# Mutating a nanobody against UPF0102 protein GCM10007966_14210

Target, the bacterial UPF0102 protein GCM10007966_14210: MSQQIGFAAEEEAKEHLISQGLKLIETNYRSKLGEIDLIMRDKDYLVFIEVRARASKAYGGALASVNYQKQQKLIKTALFYLMQKKIHHNLPIRFDVVSLEGKPYQINWIKNAFGVGL

Starting nanobody, numbered sequentially along the chain: QVQLVESGGGLVQPGGSLRLSCAASGRISSIYVMNWVRQPPGKGLEWVSGILMDDGYTTYADSVEGRFTIIRDNDKKMVYLQMTSLKTEDTAVYYCARTNPGGRIFDYEGQGTQVTVSS

Here is the predicted structure of the unmutated complex.
Amino acid sequence: MSQQIGFAAEEEAKEHLISQGLKLIETNYRSKLGEIDLIMRDKDYLVFIEVRARASKAYGGALASVNYQKQQKLIKTALFYLMQKKIHHNLPIRFDVVSLEGKPYQINWIKNAFGVGL
Amino acid sequence: QVQLVESGGGLVQPGGSLRLSCAASGRISSIYVMNWVRQPPGKGLEWVSGILMDDGYTTYADSVEGRFTIIRDNDKKMVYLQMTSLKTEDTAVYYCARTNPGGRIFDYEGQGTQVTVSS
């Protein structure tokens, strides 16, 4: 695993999302249950974001790389974050995927990529 | 769908104890976090406690910490709220509610159970 490639991709994703109007809350949240790359606010939504980077635009992109097991781990980690921070007001939450593909990176932001009922 | 049914409320004197029950049925495999929330007379909903169903991690509102205990029984599909040292300000309708990982943080469906703490 190249941490420098992941860090650069996460920084680029973060900067892109800020440019789109999202507000950063936290980067690289880590817990005993897992990790979350970016936590941001998009208007009323609390958004948990998985960042994926690939050197090529190969078939299967960033959506294919966030399989069911990874999705479940991200959901559990996000709910643990809410519990630890005692975020208890009625606030909609969302899970997004940001893929950075090719050279130079093409950013693909998929809102509400997974969650309850898909 | 998930159905949540609360029970165990009643009238109790200050300093007393009650245990609330929340029975879950339906498609409960998607319940990751269960919460107790309450609505005092004339007020909005107020979060009380939450529990992570997998490993039992619990959190509490400051106003109830040390007095209330949230308990799970995954085999029986039950969550409980053991309340002790009850105060008049604990008077409310209590609801169990799940945290919905694709929507609103709290998602409740039952009628709740009334707890009244009064001399």

All structures and binding effects here are computed, not measured.

## Gly50→Pro + Gly102→Phe

The binder's Gly50 grazes target Met83, and Gly102 grazes Ile93 and Val116. Following both mutations, the binder is predicted to bind about as tightly as the starting design, which remains the baseline. Pro50 packs against Met83 and Phe102 against target Ile75, Phe114 and Gly115, but binder Thr59 and Pro101 lose contacts, perhaps cancelling the gain.

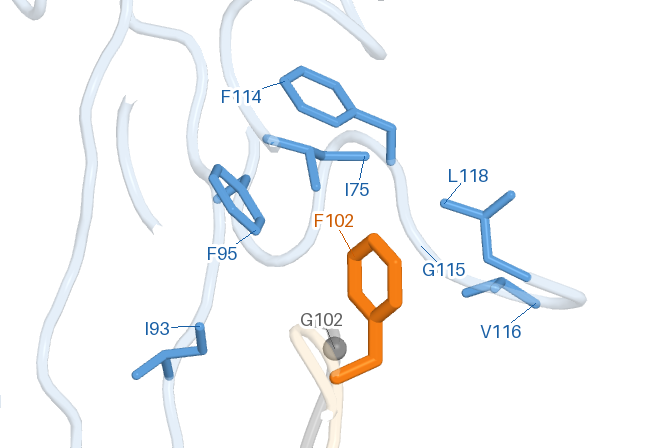
Gly102→Phe near target Ile75, Phe114 and Gly115, with the old residue gray, the new orange and the target blue. The close-ups each come from a single predicted structure, whose polar contacts are dashed; only those that persist from model to model count as bonds in the text.

## Ile51→Val

Ile51 only brushes target Met83. Set against the baseline, the variant is predicted to be a roughly equivalent binder and is not kept. Valine makes the same faint contact, so the missing carbon probably matters little.

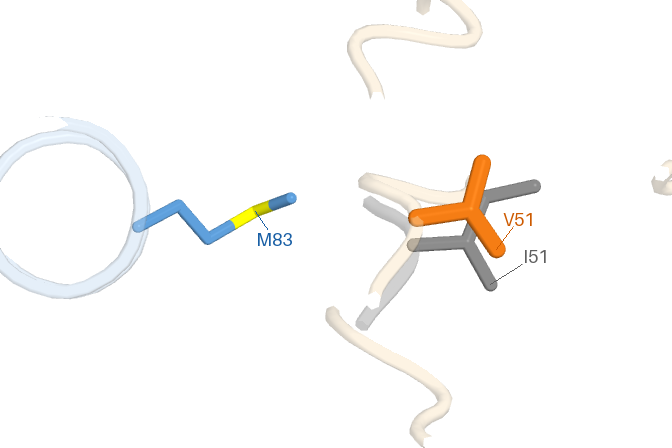
Ile51→Val beside target Met83.

## Asn100→Gln + Arg104→His

Asn100 rests against target Val116, while Arg104 hardly reaches Asn90. The pair is modelled as binding-neutral, so the baseline stands. His104 packs against Asn90 and Gln100 leaves Val116, possibly an even trade.

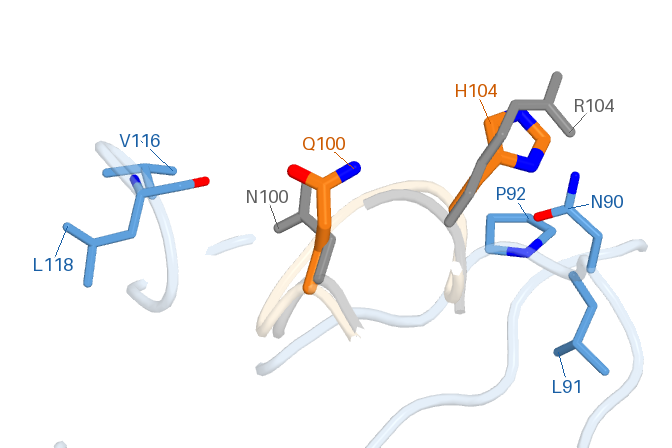
Asn100→Gln + Arg104→His near target Asn90 and Val116.

## Thr99→Leu + Gly102→Tyr

Thr99 lightly touches target Leu79, as Gly102 does Ile93 and Val116. This design is predicted to engage the target less strongly than the baseline and is dropped. It has no reliable binding pose. Since Phe102 is tolerated in another pairing, an aromatic ring alone is not an obvious explanation.

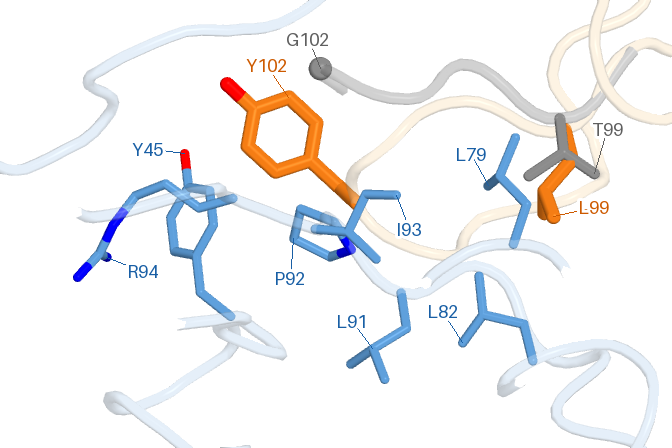
Thr99→Leu + Gly102→Tyr laid onto the baseline pose, near target Leu79 and Ile93.

## Gly50→Ile + Pro101→Trp

Gly50 skims target Met83, while Pro101 nestles among Ile75, Leu79, Phe95 and Val116. With these mutations, the binder is expected to bind less tightly, and neither is kept. Its placement becomes uncertain. Tryptophan may be too large for proline's hydrophobic niche, though Ile50 could also contribute.

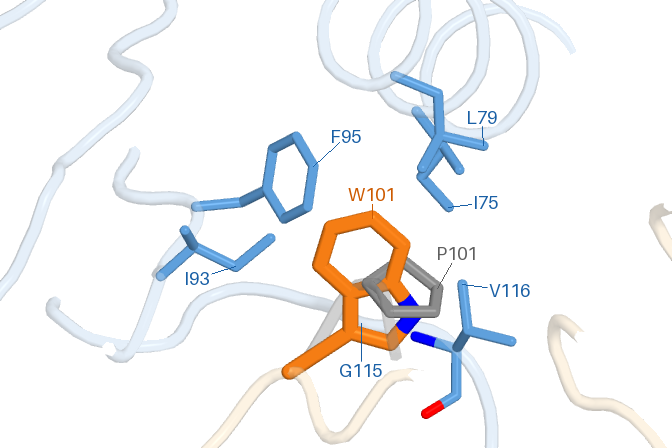
Pro101→Trp among target Ile75, Leu79, Phe95 and Val116.

## Asp54→Tyr + Asn100→Met

Asp54 forms a salt bridge with target Lys76, and Asn100 contacts Val116. The variant is computed to be about equivalent to the baseline, which stays. Tyr54 finds no steady partner and Met100 only grazes target Ile93, suggesting that neither original contact is essential.

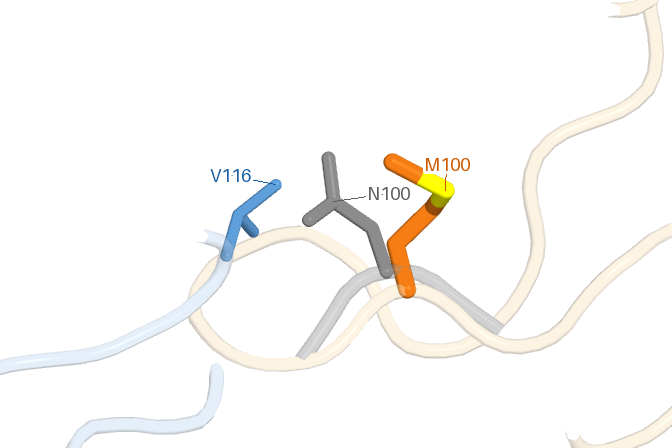
Asn100→Met beside target Val116.

## Ile105→Met

Ile105 leans on target Leu91. The mutation is predicted to be binding-neutral and is not adopted. Met105 gives up that packing but makes a backbone hydrogen bond to target Asn90, which may compensate.

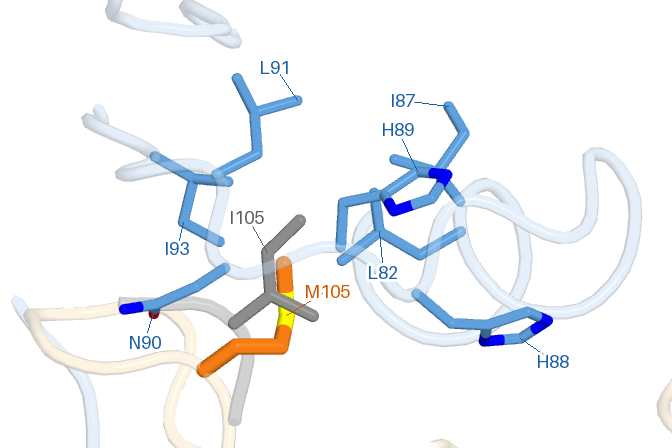
Ile105→Met near target Asn90, Leu91 and Ile93.

## Asn100→Glu

Asn100, which touches target Val116, now changes alone. The design is predicted to engage the target about as strongly as the baseline, which is retained. Glu100 merely brushes target Ile93, another sign that the Val116 contact is dispensable.

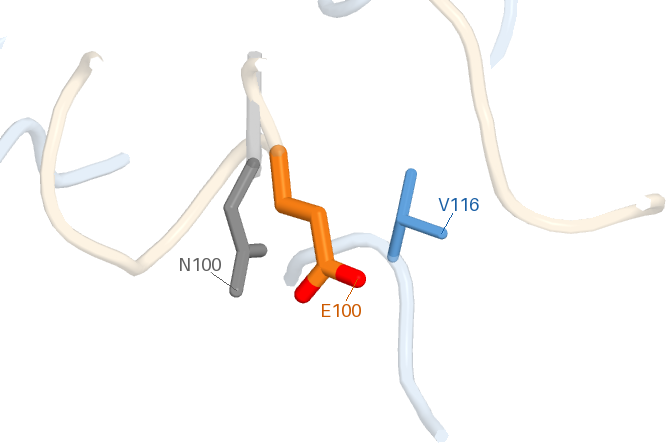
Asn100→Glu beside target Val116.

## Thr99→Ala + Pro101→His

Thr99 sits at the edge of target Leu79, and Pro101 fits against Ile75, Leu79, Phe95 and Val116. Following these mutations, predicted binding is weaker, and both are discarded. No dependable pose emerges. A larger, polar histidine plausibly suits that greasy patch poorly, but its effect cannot be separated from Ala99's.

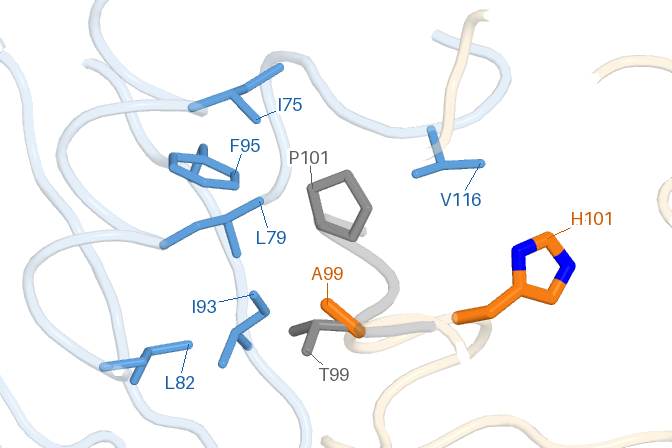
Thr99→Ala + Pro101→His overlaid on the baseline pose, near target Ile75, Leu79 and Phe95.

## Ile105→His

Ile105 makes a hydrophobic contact with target Leu91. Against the baseline, the variant is a weaker predicted binder and is set aside. It cannot be placed with confidence. As methionine is tolerated, this site seems to prefer a nonpolar chain to a polar ring.

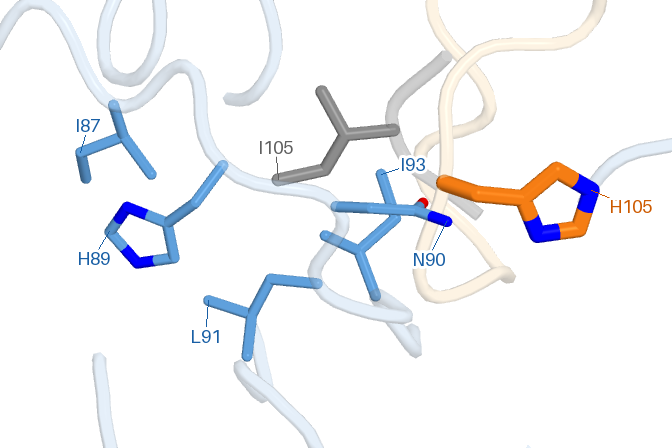
Ile105→His laid onto the baseline pose, near target Asn90 and Leu91.

## Val33→Trp + Thr99→Tyr

Val33 lies against Leu79 and Met83 on the target's helix, and Thr99 just reaches Leu79. The pair is predicted to hinder binding and is rejected. The bound arrangement is unresolved, possibly because two large rings crowd the helix.

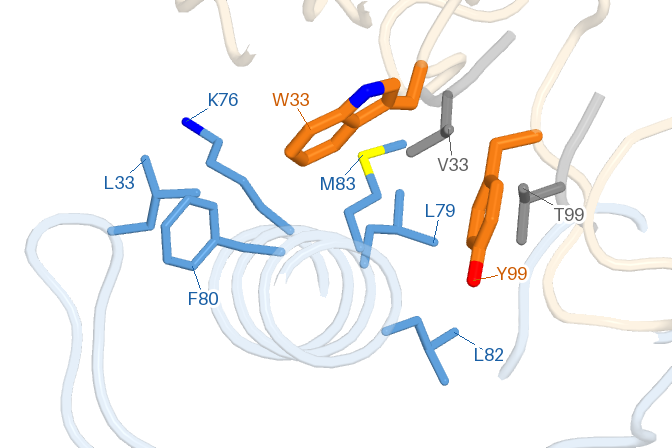
Val33→Trp + Thr99→Tyr near target Leu79, Leu82 and Met83.

## Tyr57→Lys

Tyr57 covers target Phe80, Met83 and Gln84. The variant is modelled as engaging less strongly than the baseline, so tyrosine stays. No trustworthy pose results. Lysine lacks the ring's broad packing surface, and nearby target Lys32 may repel it.

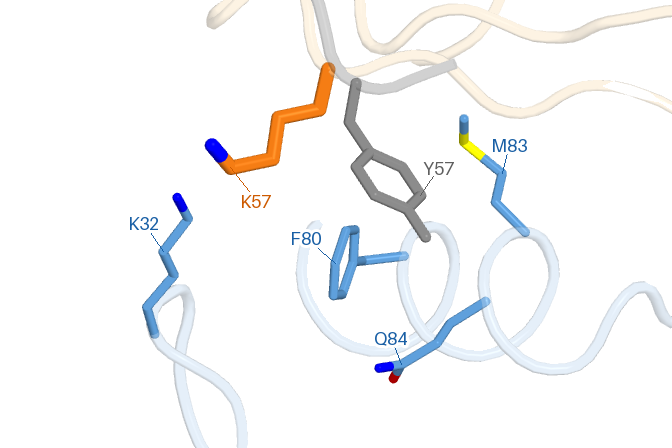
Tyr57→Lys near target Lys32, Phe80 and Met83.

## Asp55→Glu + Asn100→Pro

Asp55 forms a salt bridge with target Lys32, and Asn100 meets Val116. Following both mutations, the binder is predicted to bind more tightly and becomes the baseline. Glu55 now pairs with target Lys76 and packs against it and Leu33, while Pro100 makes only glancing contacts. Glutamate's extra reach may help, and proline may stiffen the binder's loop, but neither is tested alone.

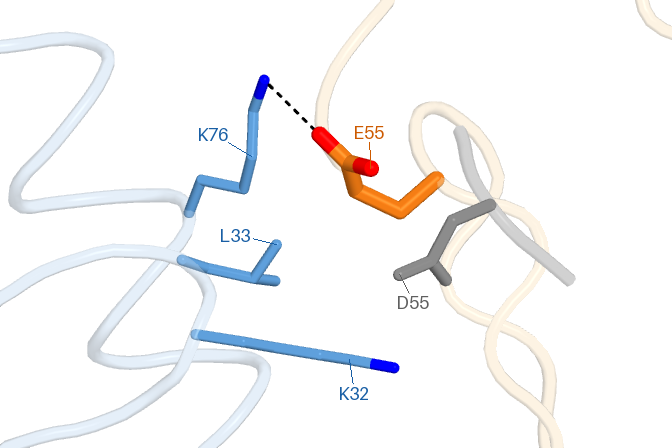
Asp55→Glu among target Lys32, Leu33 and Lys76.

## Ile51→Ala + Gly103→Leu

Ile51 grazes target Met83, and Gly103 shares a backbone-to-backbone hydrogen bond with Ile93 on a target strand. The variant is predicted to be a weaker binder than the new baseline and is dropped. That bond disappears, along with binder Ile105's packing against target Leu91. Glycine may be what lets the backbones approach, although Ala51 could also loosen the nanobody's core.

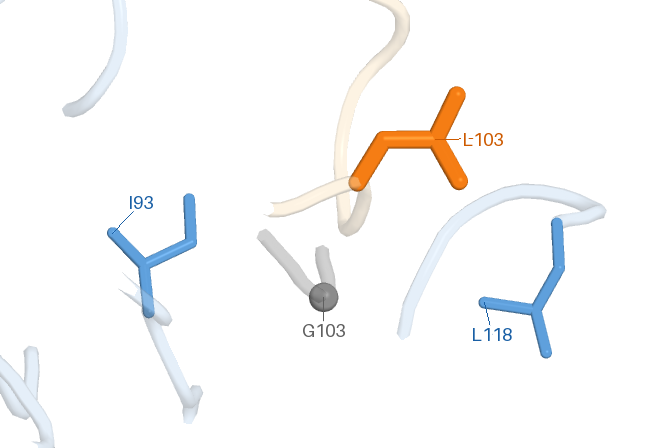
Gly103→Leu near target Ile93 and Leu118.

## Tyr57→Met

Tyr57 still spans target Phe80, Met83 and Gln84. The mutation is computed to hinder binding and is not kept. Met57 contacts target Lys32 and Phe80 but loses the other two. Together with the lysine result, this suggests the ring's shape matters beyond simple hydrophobicity.

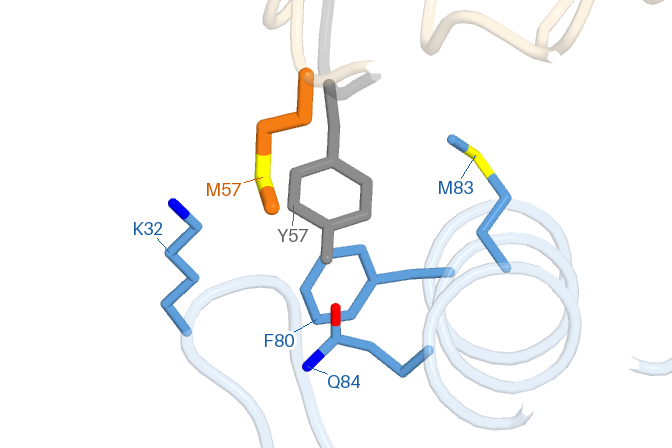
Tyr57→Met near target Lys32, Phe80, Met83 and Gln84.

## Leu52→Met + Glu55→Asp

Leu52 sits against target Leu79 and Met83, while Glu55 touches Leu33 and bridges to Lys76. This design is expected to engage less strongly than the baseline, which stands. Met52 trades Leu79 for Lys76 and Phe80, and Asp55 loses the bridge. That fits a benefit from glutamate's length, though Met52 may share the blame.

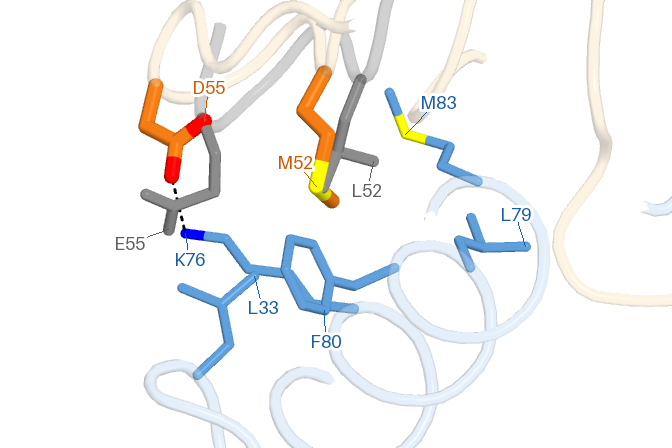
Leu52→Met + Glu55→Asp near target Leu33, Lys76, Leu79 and Met83.

## Gly50→Trp + Thr99→Leu

Gly50 has slight contact with target Met83, as Thr99 does with Leu79 and Leu82. With both mutations, the binder is predicted to bind less tightly, so neither carries forward. Trp50 packs against target Leu82 and Met83, and Leu99 against Leu79 and Val116. However, binder Val33 and Tyr57 lose Met83, so the added bulk appears to displace useful packing.

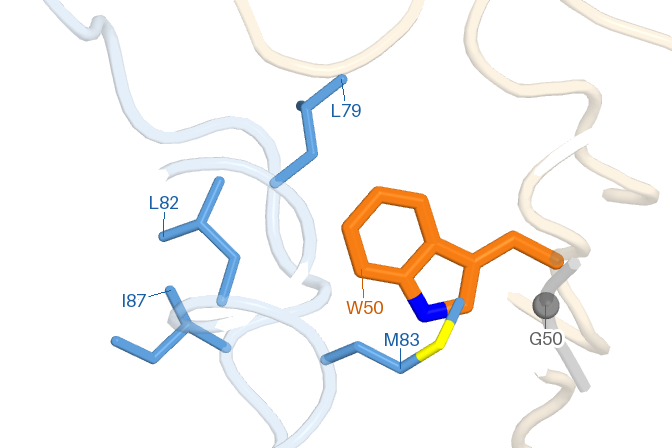
Gly50→Trp near target Leu82 and Met83.

## Val33→Ile

Val33 contacts target Leu79 and Met83. Set against the baseline, the variant is a stronger predicted binder and replaces it. Ile33 keeps both partners, and its extra carbon probably fills the space against the helix more snugly, without tryptophan's bulk.

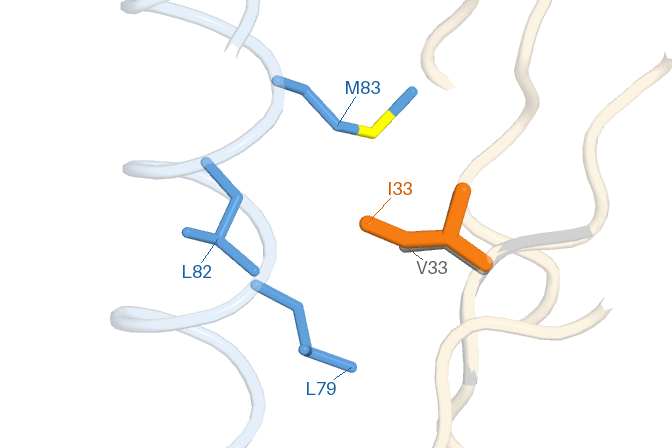
Val33→Ile against target Leu79, Leu82 and Met83.

## Ile28→Leu + Asp107→Glu

Ile28 scarcely reaches target Leu118, and Asp107 has no lasting target contact. The pair is predicted to help binding, and both are kept. Neither new residue touches the target steadily, so their own contacts do not explain the gain. Binder Arg104 acquires a hydrogen bond to the backbone of target Asn90, possibly an indirect effect.

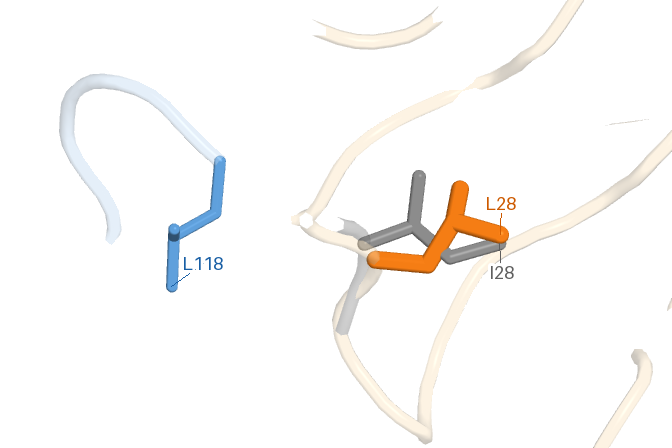
Ile28→Leu near target Leu118.

## Ile28→Leu + Val33→Ile + Asp55→Glu + Asn100→Pro + Asp107→Glu

The best design overall carries these five mutations and is predicted to bind far better than the starting nanobody, with a confidently modelled interface.

Final sequence: QVQLVESGGGLVQPGGSLRLSCAASGRLSSIYIMNWVRQPPGKGLEWVSGILMDEGYTTYADSVEGRFTIIRDNDKKMVYLQMTSLKTEDTAVYYCARTPPGGRIFEYEGQGTQVTVSS

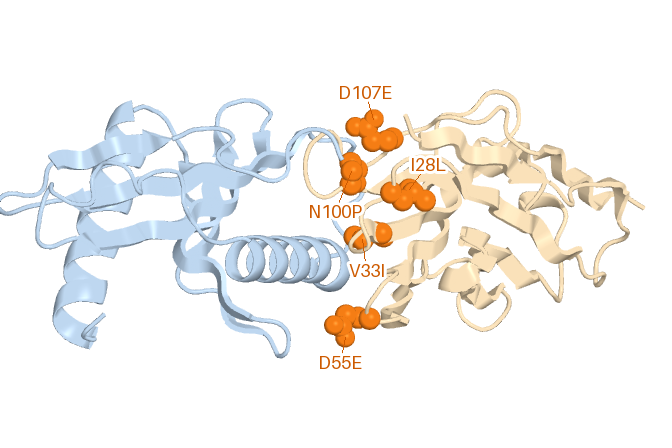
The final complex, with the target pale blue, the binder pale orange and the mutated side chains as orange spheres.

## What this target wants from a binder

The predictions favor closely fitted hydrophobic side chains against the target helix at Leu79, Phe80 and Met83. On the binder, that means isoleucine at 33 and tyrosine at 57, both supported by single mutations, alongside Leu52. Acidic residues meet target Lys76, where the longer Glu55 appears useful and Asp54 seems replaceable.

The binder's long loop carries much of the remaining interface. The favored designs keep compact Pro101 against target Ile75, Gly103 bonded to the Ile93 backbone, and nonpolar Ile105 among Leu82, Leu91 and Ile93. Binder Arg104 and Phe106 hold target Asn90, while position 100 tolerates varied chemistry.

The predictions argue against removing the ring at 57 or putting histidine at 105. Less certainly, because the mutations come in pairs, they also disfavor tryptophan at 33 or 50, larger residues at 101 or 103, and replacing Thr99.